Side-chain swaps in a nanobody directed at a Pseudomonas DUF1652 protein

The starting design is a 124-residue nanobody (VHH), modelled against a DUF1652 domain-containing protein from the Pseudomonas syringae group. All structures and binding effects here come from computer models and their evaluation, not from measurement.

Target sequence: MYSKPDLQRILETAFSPSRCECVMAANDTFSVKLLNPESGDLQLYVTGMPLSELSTSRSIARLVLSLKEQRDLMGQMELSMKRLG

Starting nanobody sequence: QVQLVESVGGLVQPGDSLRLSCAASGPSLSFYNMAWFRQVPGKEREFVSHISSSGFTFYADSVEGRFTISRDSAKRTVYLQMNTLAPEDTAAYYCAAISNYIIISRSADQYDSWGQGTLVTVSS

Computed backbone of the complex, before any changes:
């Protein structure tokens, strides 16, 4: 199984072009911030996730894909709100 | 502000199924991340399941494969389908929401709107 430093490296490289700040907490949870690489604006913040979500390469890939899709949809929803207002 | 009201829970037998619903009123729910938590007296609220504004779902290990979260934003309702219930599922169940839509969390402290809770009892 992956070590915490290995998991952190995997997550921090998985979300290009977004900059990823990953924290592995002492209570066996992790958090992920995805940031716009040019502006530094926060795109998505995930907290309180159990390390068990990172137990296999399949579960990691599923999580990464899900978070990328959430990030992209949040961006689309934010643009739609600005257009309406 | 979002107001959340859970359906009436129930007393069921082990192996039974039960569906909870959470009716919401207020701003459009298409932008809110929603979750179910549960609590046994004397313990902290425990994460059960989450559905993000984009429709992606996450589950606690203890319920994955047995519980399904879904939502009908046109009716402003979130559902929790609970199958294969066991005595350890006995708890008060709470519907919760995060108004800051860029936040996804399994931690109760991130949720800023809560229902009143509904009791589910699974007995022999």
């Amino acid at each position: 199984m992956y070590s915490k430093p290995d998991l952190q490296r995997i997550l921090e490289t998985a979300f290009s072009p977004s900059r990823c700040e990953c924290v592995m907490a002492a209570n066996d949870t992790f958090s992920v911030k995805l940031l716009n690489p040019e502006s530094g604006d926060l795109q998505l913040y995930v907290t309180g996730m159990p390390l068990s979500e990172l137990s296999t390469s399949r579960s990691i890939a599923r999580l990464v894909l899900s978070l990328k899709e959430q990030r992209d949809l949040m961006g689309q929803m934010e643009l739609s709100m600005k257009r309406l207002g | 502000q979002v107001q959340l009201v859970e359906s009436v829970g129930g007393l069921v037998q082990p192996g039974d199924s039960l569906r909870l619903s959470c009716a919401a009123s207020g701003p459009s729910l298409s932008f809110y991340n929603m979750a179910w938590f549960r609590q046994v007296p004397g313990k902290e609220r425990e994460f059960v399941s989450h559905i993000s504004s984009s429709g992606f779902t996450f589950y606690a290990d203890s319920v994955e494969g047995r519980f399904t979260i879904s939502r009908d934003s046109a009716k402003r309702t979130v559902y929790l389908q609970m199958n294969t219930l066991a005595p350890e599922d006995t708890a008060a169940y709470y519907c919760a929401a995060i108004s800051n839509y860029i936040i996804i969390s399994r931690s109760a402290d991130q949720y800023d709107s809560w229902g009143q809770g509904t009791l589910v009892t699974v007995s022999s």

Residues are numbered sequentially along each chain, without an antibody numbering scheme. The nanobody's CDR3 lies along a target strand, where Ile102, Ile104 and Arg106 form backbone hydrogen bonds with target Tyr45 and Thr47. From CDR2, Ser52 and Ser54 hydrogen-bond to Gln70 on a target helix, while Phe58 rests on target Met49. Binder Phe31, Ser53 and Tyr101 meet a patch of target methionines, Met74, Met77 and Met81. Each variant carries swaps in the nanobody and is compared with the baseline, the best design up to that point.

1. Arg106 to Tyr leaves computed binding about level. Arginine forms a salt bridge with target Glu53 and lies against target Met49 and Pro50. Tyrosine gives up the bridge, keeps those contacts and the backbone bond to target Thr47, and adds contact with target Gly48. The ring's packing may offset the lost charge pair. The baseline is unchanged.

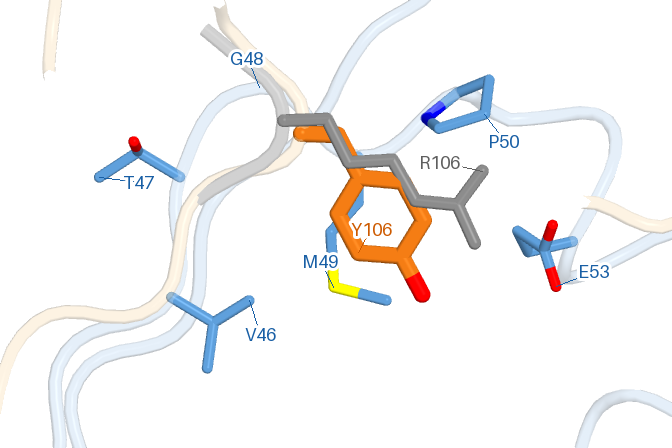
Arg106 to Tyr beside target Met49, Pro50 and Glu53, with the old side chain in gray, the new one in orange and target residues in blue. The close-ups each come from a single predicted structure, whose polar contacts are dashed; only those that persist from model to model count as bonds in the text.

2. Ser52 to Asn with Ile104 to Leu comes out behind in the prediction. In the baseline, binder Ser52 hydrogen-bonds to target Gln70, and Ile104 nestles against target Leu44, Val46 and Gln70. The variant has no reliable modelled placement, so its contacts cannot be read, and this pair alone cannot show which swap is responsible.

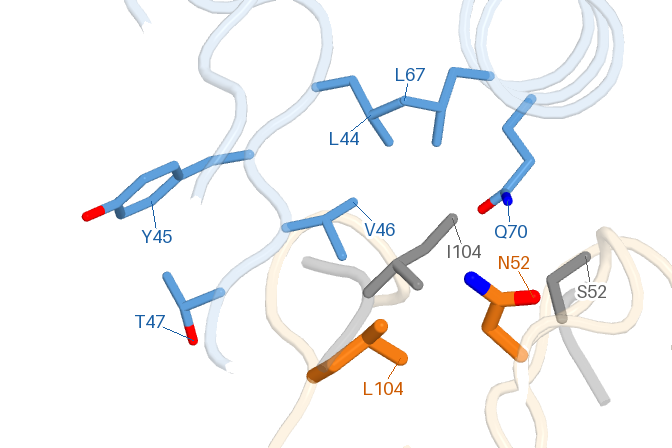
Ile104 to Leu and Ser52 to Asn, with target Leu44, Val46 and Gln70.

3. Ser105 to Asp with Ser107 to Glu is predicted to destabilize the complex. Ser105 hydrogen-bonds to target Thr47, including its backbone, while Ser107 only grazes target Thr47 and Gly48. The variant's position is uncertain. Crowding carboxylates against this uncharged stretch could be costly, particularly as aspartate cannot donate a hydrogen bond as serine does.

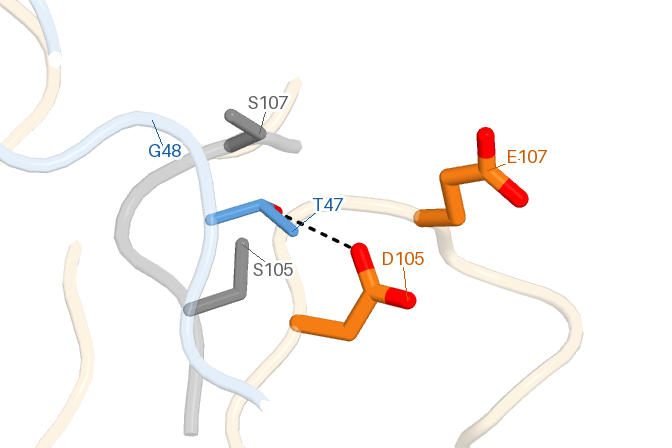
Ser105 to Asp and Ser107 to Glu near target Thr47 and Gly48.

4. With Phe31 to Met and Ser53 to Thr, the ranking hardly moves. Met31 keeps the phenylalanine's contact with target Met81 but loses target Met77. Binder Thr53 only brushes target Met74 and Met77, whereas serine sits against the latter. These contacts appear to contribute little, and neither swap is kept.

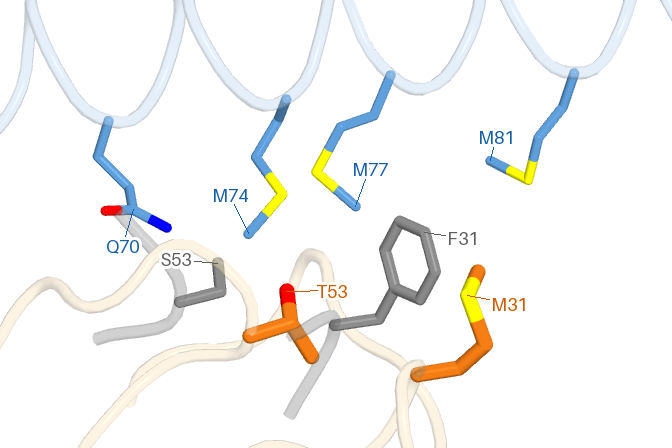
Phe31 to Met and Ser53 to Thr by target Met74, Met77 and Met81.

5. Ser52 to Gly makes no clear difference to predicted binding. Removing the hydroxyl removes its hydrogen bond to target Gln70, and binder Ser105 also loses a bond to target Thr47. Neither bond seems essential in this setting, perhaps because water can satisfy the same polar groups. Serine stays.

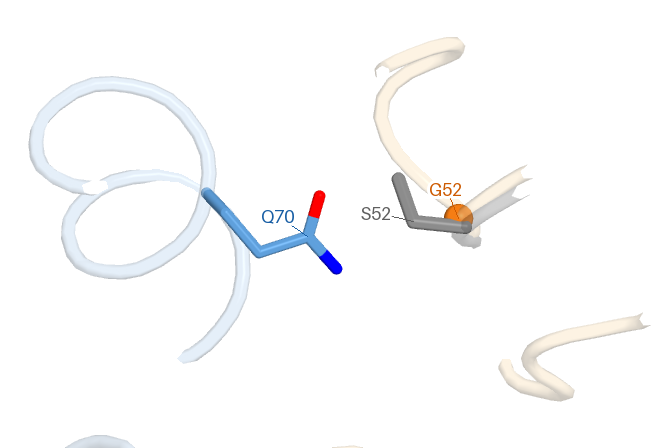
Ser52 to Gly opposite target Gln70.

6. Ile104 to Leu, now on its own, ranks lower. The model cannot place this variant with confidence. Isoleucine both packs against target Leu44 and Val46 and pairs its backbone with target Tyr45 and Thr47. Leucine is the same size but branches farther from the backbone, so shape or isoleucine's stronger preference for strands is the likely explanation. This swap could account for variant 2 by itself.

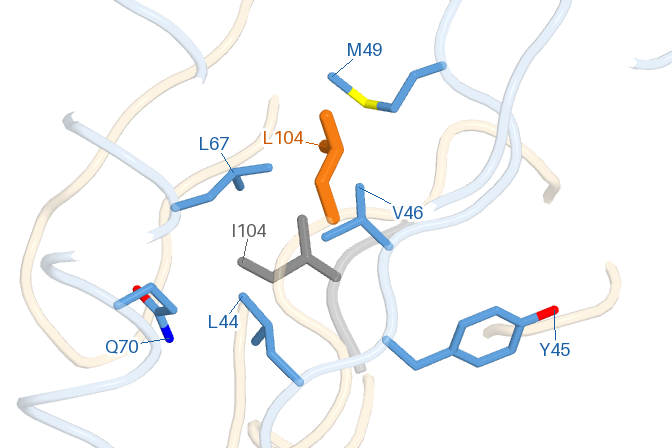
Ile104 to Leu, laid onto the earlier design's pose, with target Leu44, Val46, Leu67 and Gln70.

7. Computed binding goes down for Phe58 to Tyr with Ile104 to Phe. The swaps add a hydroxyl to the ring that touches target Met49 and put a bulky ring where isoleucine meets target Val46. No dependable pose emerges. A poor fit at binder position 104 would agree with variant 6, but Tyr58 may also contribute.

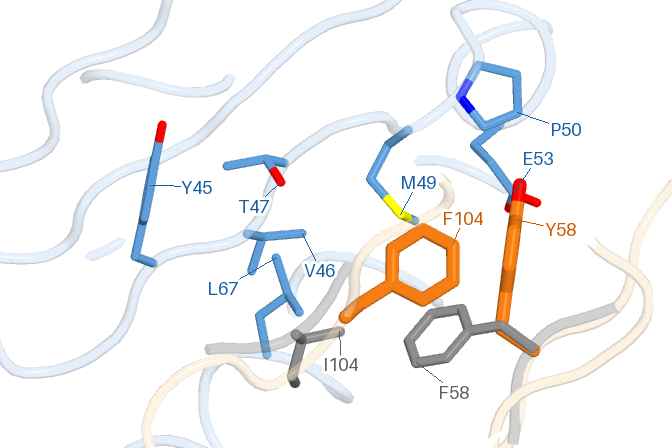
Ile104 to Phe and Phe58 to Tyr, laid onto the earlier design's pose, with target Val46, Met49 and Leu67.

8. Ser107 to Trp falls behind the baseline in the prediction. Serine makes only glancing contact with target Thr47 and Gly48, and the tryptophan variant has no well-defined placement. A large ring may crowd the target or disturb the CDR3 loop, so light contact need not mean spare room.

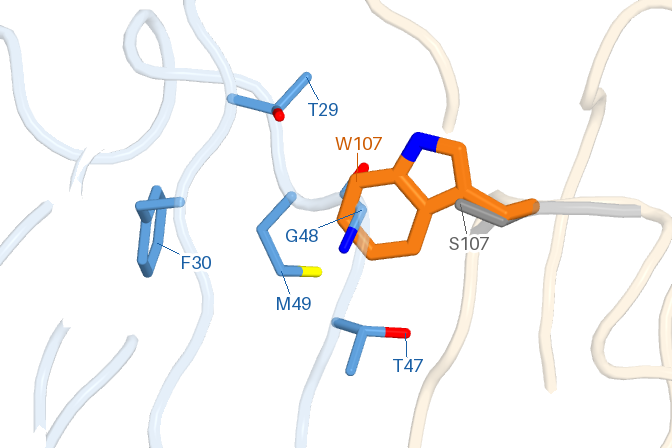
Ser107 to Trp, laid onto the earlier design's pose, with target Phe30, Thr47 and Gly48.

9. Asn33 to Gln with Ser105 to Asn ranks lower. Binder Asn33 has no consistent contact with the target, while Ser105 hydrogen-bonds to target Thr47. The variant's pose is unresolved. As in variant 3, a larger side chain at 105 may fit poorly, but both variants carry a second swap that could be responsible.

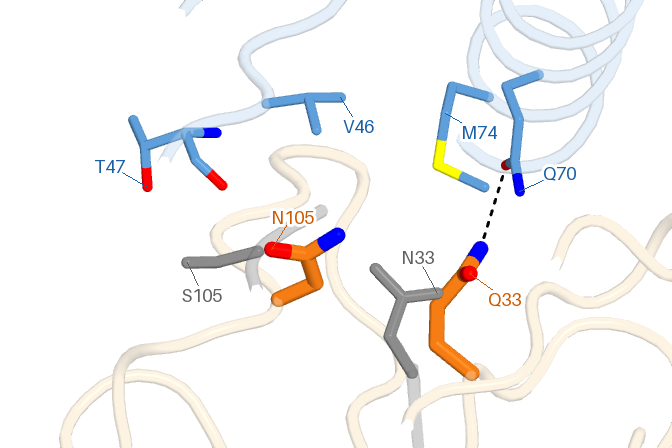
Ser105 to Asn and Asn33 to Gln, with target Val46, Thr47, Gln70 and Met74.

10. Ile104 to Leu with Arg106 to Leu is predicted to destabilize the complex, again without a trustworthy pose. Leu106 cannot form arginine's salt bridge with target Glu53, but variant 1 loses that bridge at no evident cost. Leu104 is unfavorable alone, so little can be concluded about Leu106.

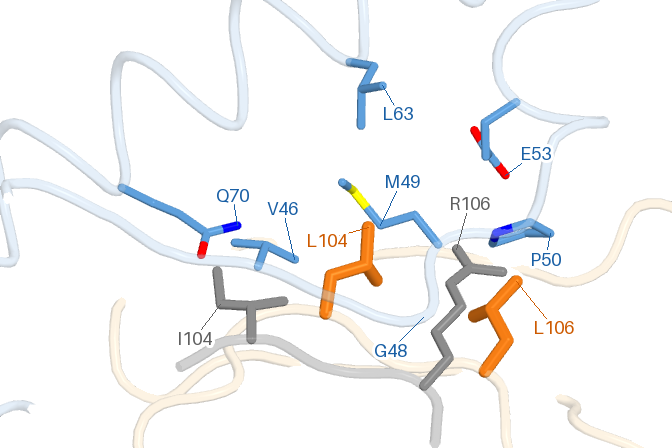
Ile104 to Leu and Arg106 to Leu, with target Val46, Met49, Pro50 and Glu53.

11. Tyr59 to His comes out roughly even in the prediction. Binder Tyr59 makes no sustained contact with the target, which fits a neutral result, although the variant's placement is uncertain and that reading is tentative. The starting design remains the baseline.

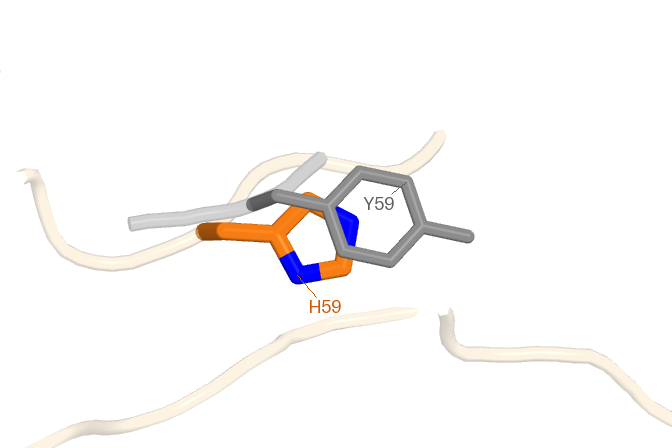
Tyr59 to His, with no target residue close enough to be drawn.

12. Ile102 to Leu raises computed binding by a large margin. Leucine retains the backbone bond to target Tyr45 and the contact with target Leu42, and it also reaches target Met74. Nearby, binder Tyr101 gains contact with target Met77, and binder Ile103 with target Tyr45. Moving the branch outward apparently lets this nonpolar side chain bridge the target's strand region and helix. The swap that is unfavorable at 104 thus suits 102, and Leu102 enters the baseline.

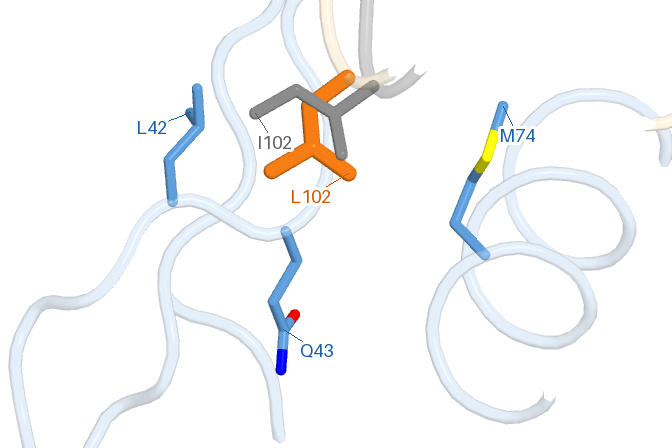
Ile102 to Leu among target Leu42, Gln43 and Met74.

13. Phe56 to Val with Tyr101 to Pro ranks about the same as the new baseline. Val56 keeps contact with target Ser66 but loses target Gln70. Pro101 still touches target Met74, gives up target Met77 and makes a backbone hydrogen bond to target Gln70, while binder Ile103 loses its packing with target Tyr45. Gains and losses may cancel, and the pair is not kept.

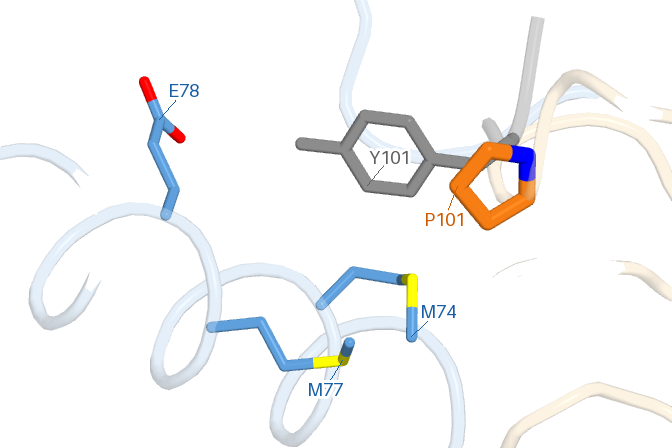
Tyr101 to Pro beside target Met74, Met77 and Glu78.

14. Predicted binding holds steady with Ile103 to Trp and Arg106 to Asn. Trp103 lies against target Tyr45, as isoleucine does. Asn106 keeps the backbone bond to target Thr47 but trades the salt bridge and the contacts with target Met49 and Pro50 for packing and a hydrogen bond at target Gly48. Elsewhere, binder Phe58 and Asp61 gain contacts and Ile104 loses touch with target Gln70. The salt bridge again looks dispensable, and the baseline stands.

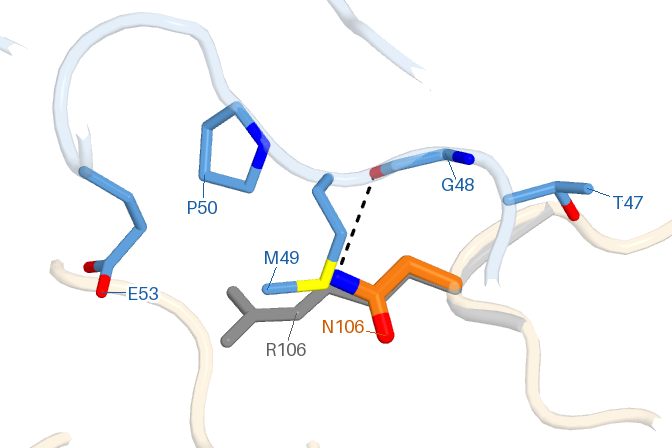
Arg106 to Asn along target Thr47, Gly48, Met49, Pro50 and Glu53.

15. Ser54 to Leu with Arg106 to Tyr comes out ahead in the prediction. Leu54 gives up a hydrogen bond to target Gln70 but extends its packing from target Leu73 to Met74, a surface suited to a nonpolar side chain. Tyr106 again exchanges the salt bridge for contact with target Gly48. Binder Phe56 gains target Glu69, binder Phe58 gains target Leu67, and binder Asp61 bonds to target Ser52, while Ser105 loses a bond to target Thr47. The neutral result of variant 1 points toward Leu54, but that was a different baseline and Leu54 is not tested alone. Both swaps are carried forward.

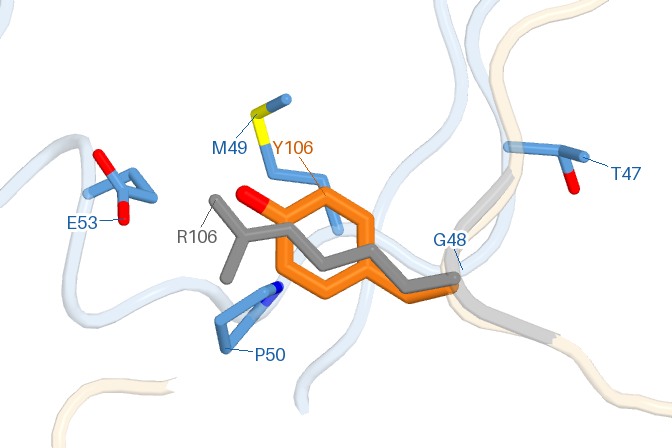
Arg106 to Tyr against target Gly48, Met49 and Pro50, with Glu53 nearby.

16. Ser52 to Thr with Phe56 to Val is predicted to stabilize the complex. In this baseline, binder Ser52 is scarcely in contact with target Gln70, whereas threonine both hydrogen-bonds to it and packs against it. Val56 keeps target Glu69 and Gln70 and exchanges target Leu73 for Ser66. Binder Phe58 leaves target Met49 and gains target Leu63 and Ser66, binder Asp61 adds a backbone bond with target Glu53, and Phe31 loses its packing on the target methionines. CDR2 seems to settle more snugly along the helix, although neither swap can be credited separately. Both join the baseline.

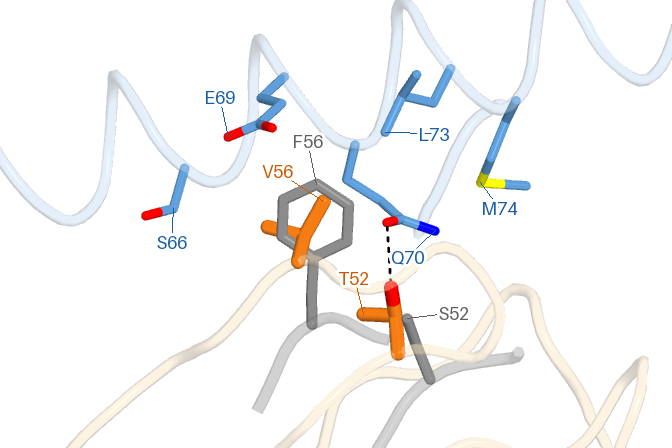
Phe56 to Val and Ser52 to Thr along target Ser66, Glu69, Gln70 and Leu73.

17. With Ile104 to Met, computed binding goes down. Methionine preserves the backbone bonds to target Tyr45 and Thr47 and the contact with target Val46, and it adds target Leu44. Binder Leu102, Ser105 and Tyr106 also gain contacts, so the contacts do not explain the loss. Like leucine and phenylalanine, methionine lacks isoleucine's branch next to the backbone, which may help hold this segment extended. Ile104 is retained.

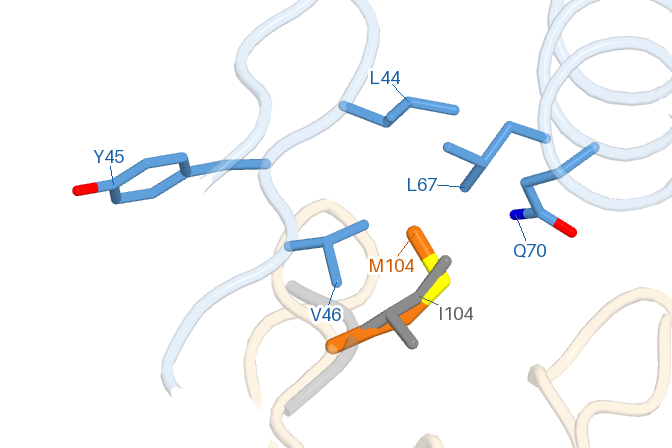
Ile104 to Met among target Leu44, Val46, Leu67 and Gln70.

18. Phe31 to Arg with Ser107 to Ala leaves the ranking essentially unchanged. Phe31 now only skims target Met77, and arginine similarly skims target Met81. Ala107 stays as lightly engaged with target Thr47 and Gly48 as serine. Binder Gln110 gains contact with target Thr47, while Ser105 loses a bond to it. Both swapped positions appear peripheral, and neither swap is adopted.

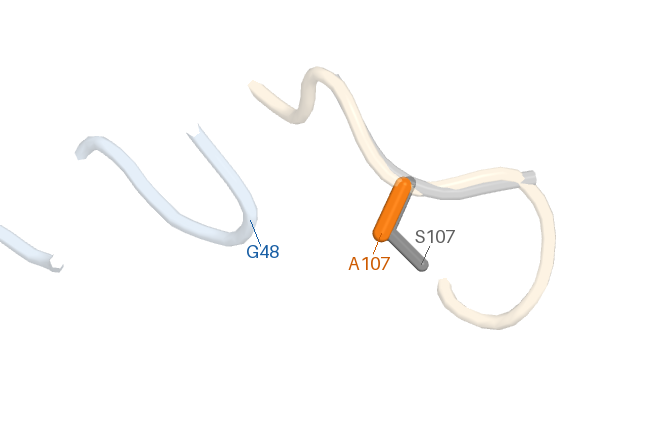
Ser107 to Ala next to target Gly48.

The best design is variant 16, which carries Thr52, Leu54, Val56, Leu102 and Tyr106. It ranks far higher than the starting design, and its interface is predicted with confidence.

Final nanobody sequence: QVQLVESVGGLVQPGDSLRLSCAASGPSLSFYNMAWFRQVPGKEREFVSHITSLGVTFYADSVEGRFTISRDSAKRTVYLQMNTLAPEDTAAYYCAAISNYLIISYSADQYDSWGQGTLVTVSS

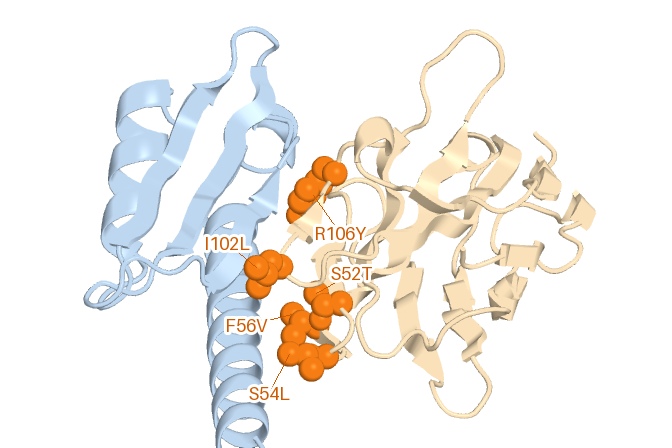
The whole final complex, with the target in pale blue, the binder in pale orange and the side chains that differ from the start as orange spheres.

For this target, the predictions favor a CDR3 that pairs with the strand at target Tyr45 and Thr47 through the backbone of binder positions 102, 104 and 106. Position 102 favors leucine, which reaches target Met74 and gives the clearest single predicted gain. Position 104 favors isoleucine against target Val46. Serine at 105 supplies a small hydrogen-bonding partner for target Thr47. Position 106 is more permissive, with tyrosine covering target Met49 and Pro50 and no apparent need for a positive charge.

Along the helix, the favored combination is a small hydroxyl-bearing Thr52 at target Gln70, nonpolar Leu54 on target Leu73 and Met74, and compact Val56 by target Ser66 and Glu69. Binder Phe58 covers target Leu63 and Leu67, and binder Tyr101 covers target Met74 and Met77. Framework Asp61 and Glu64 form salt bridges with target Arg62, though Asp61 also lies near the like charge of target Glu53, and neither position is varied here.

The predictions argue against leucine or methionine at binder position 104 and tryptophan at 107. Phenylalanine at 104, aspartate or asparagine at 105 and glutamate at 107 also look unfavorable, though the evidence for these comes only from paired swaps.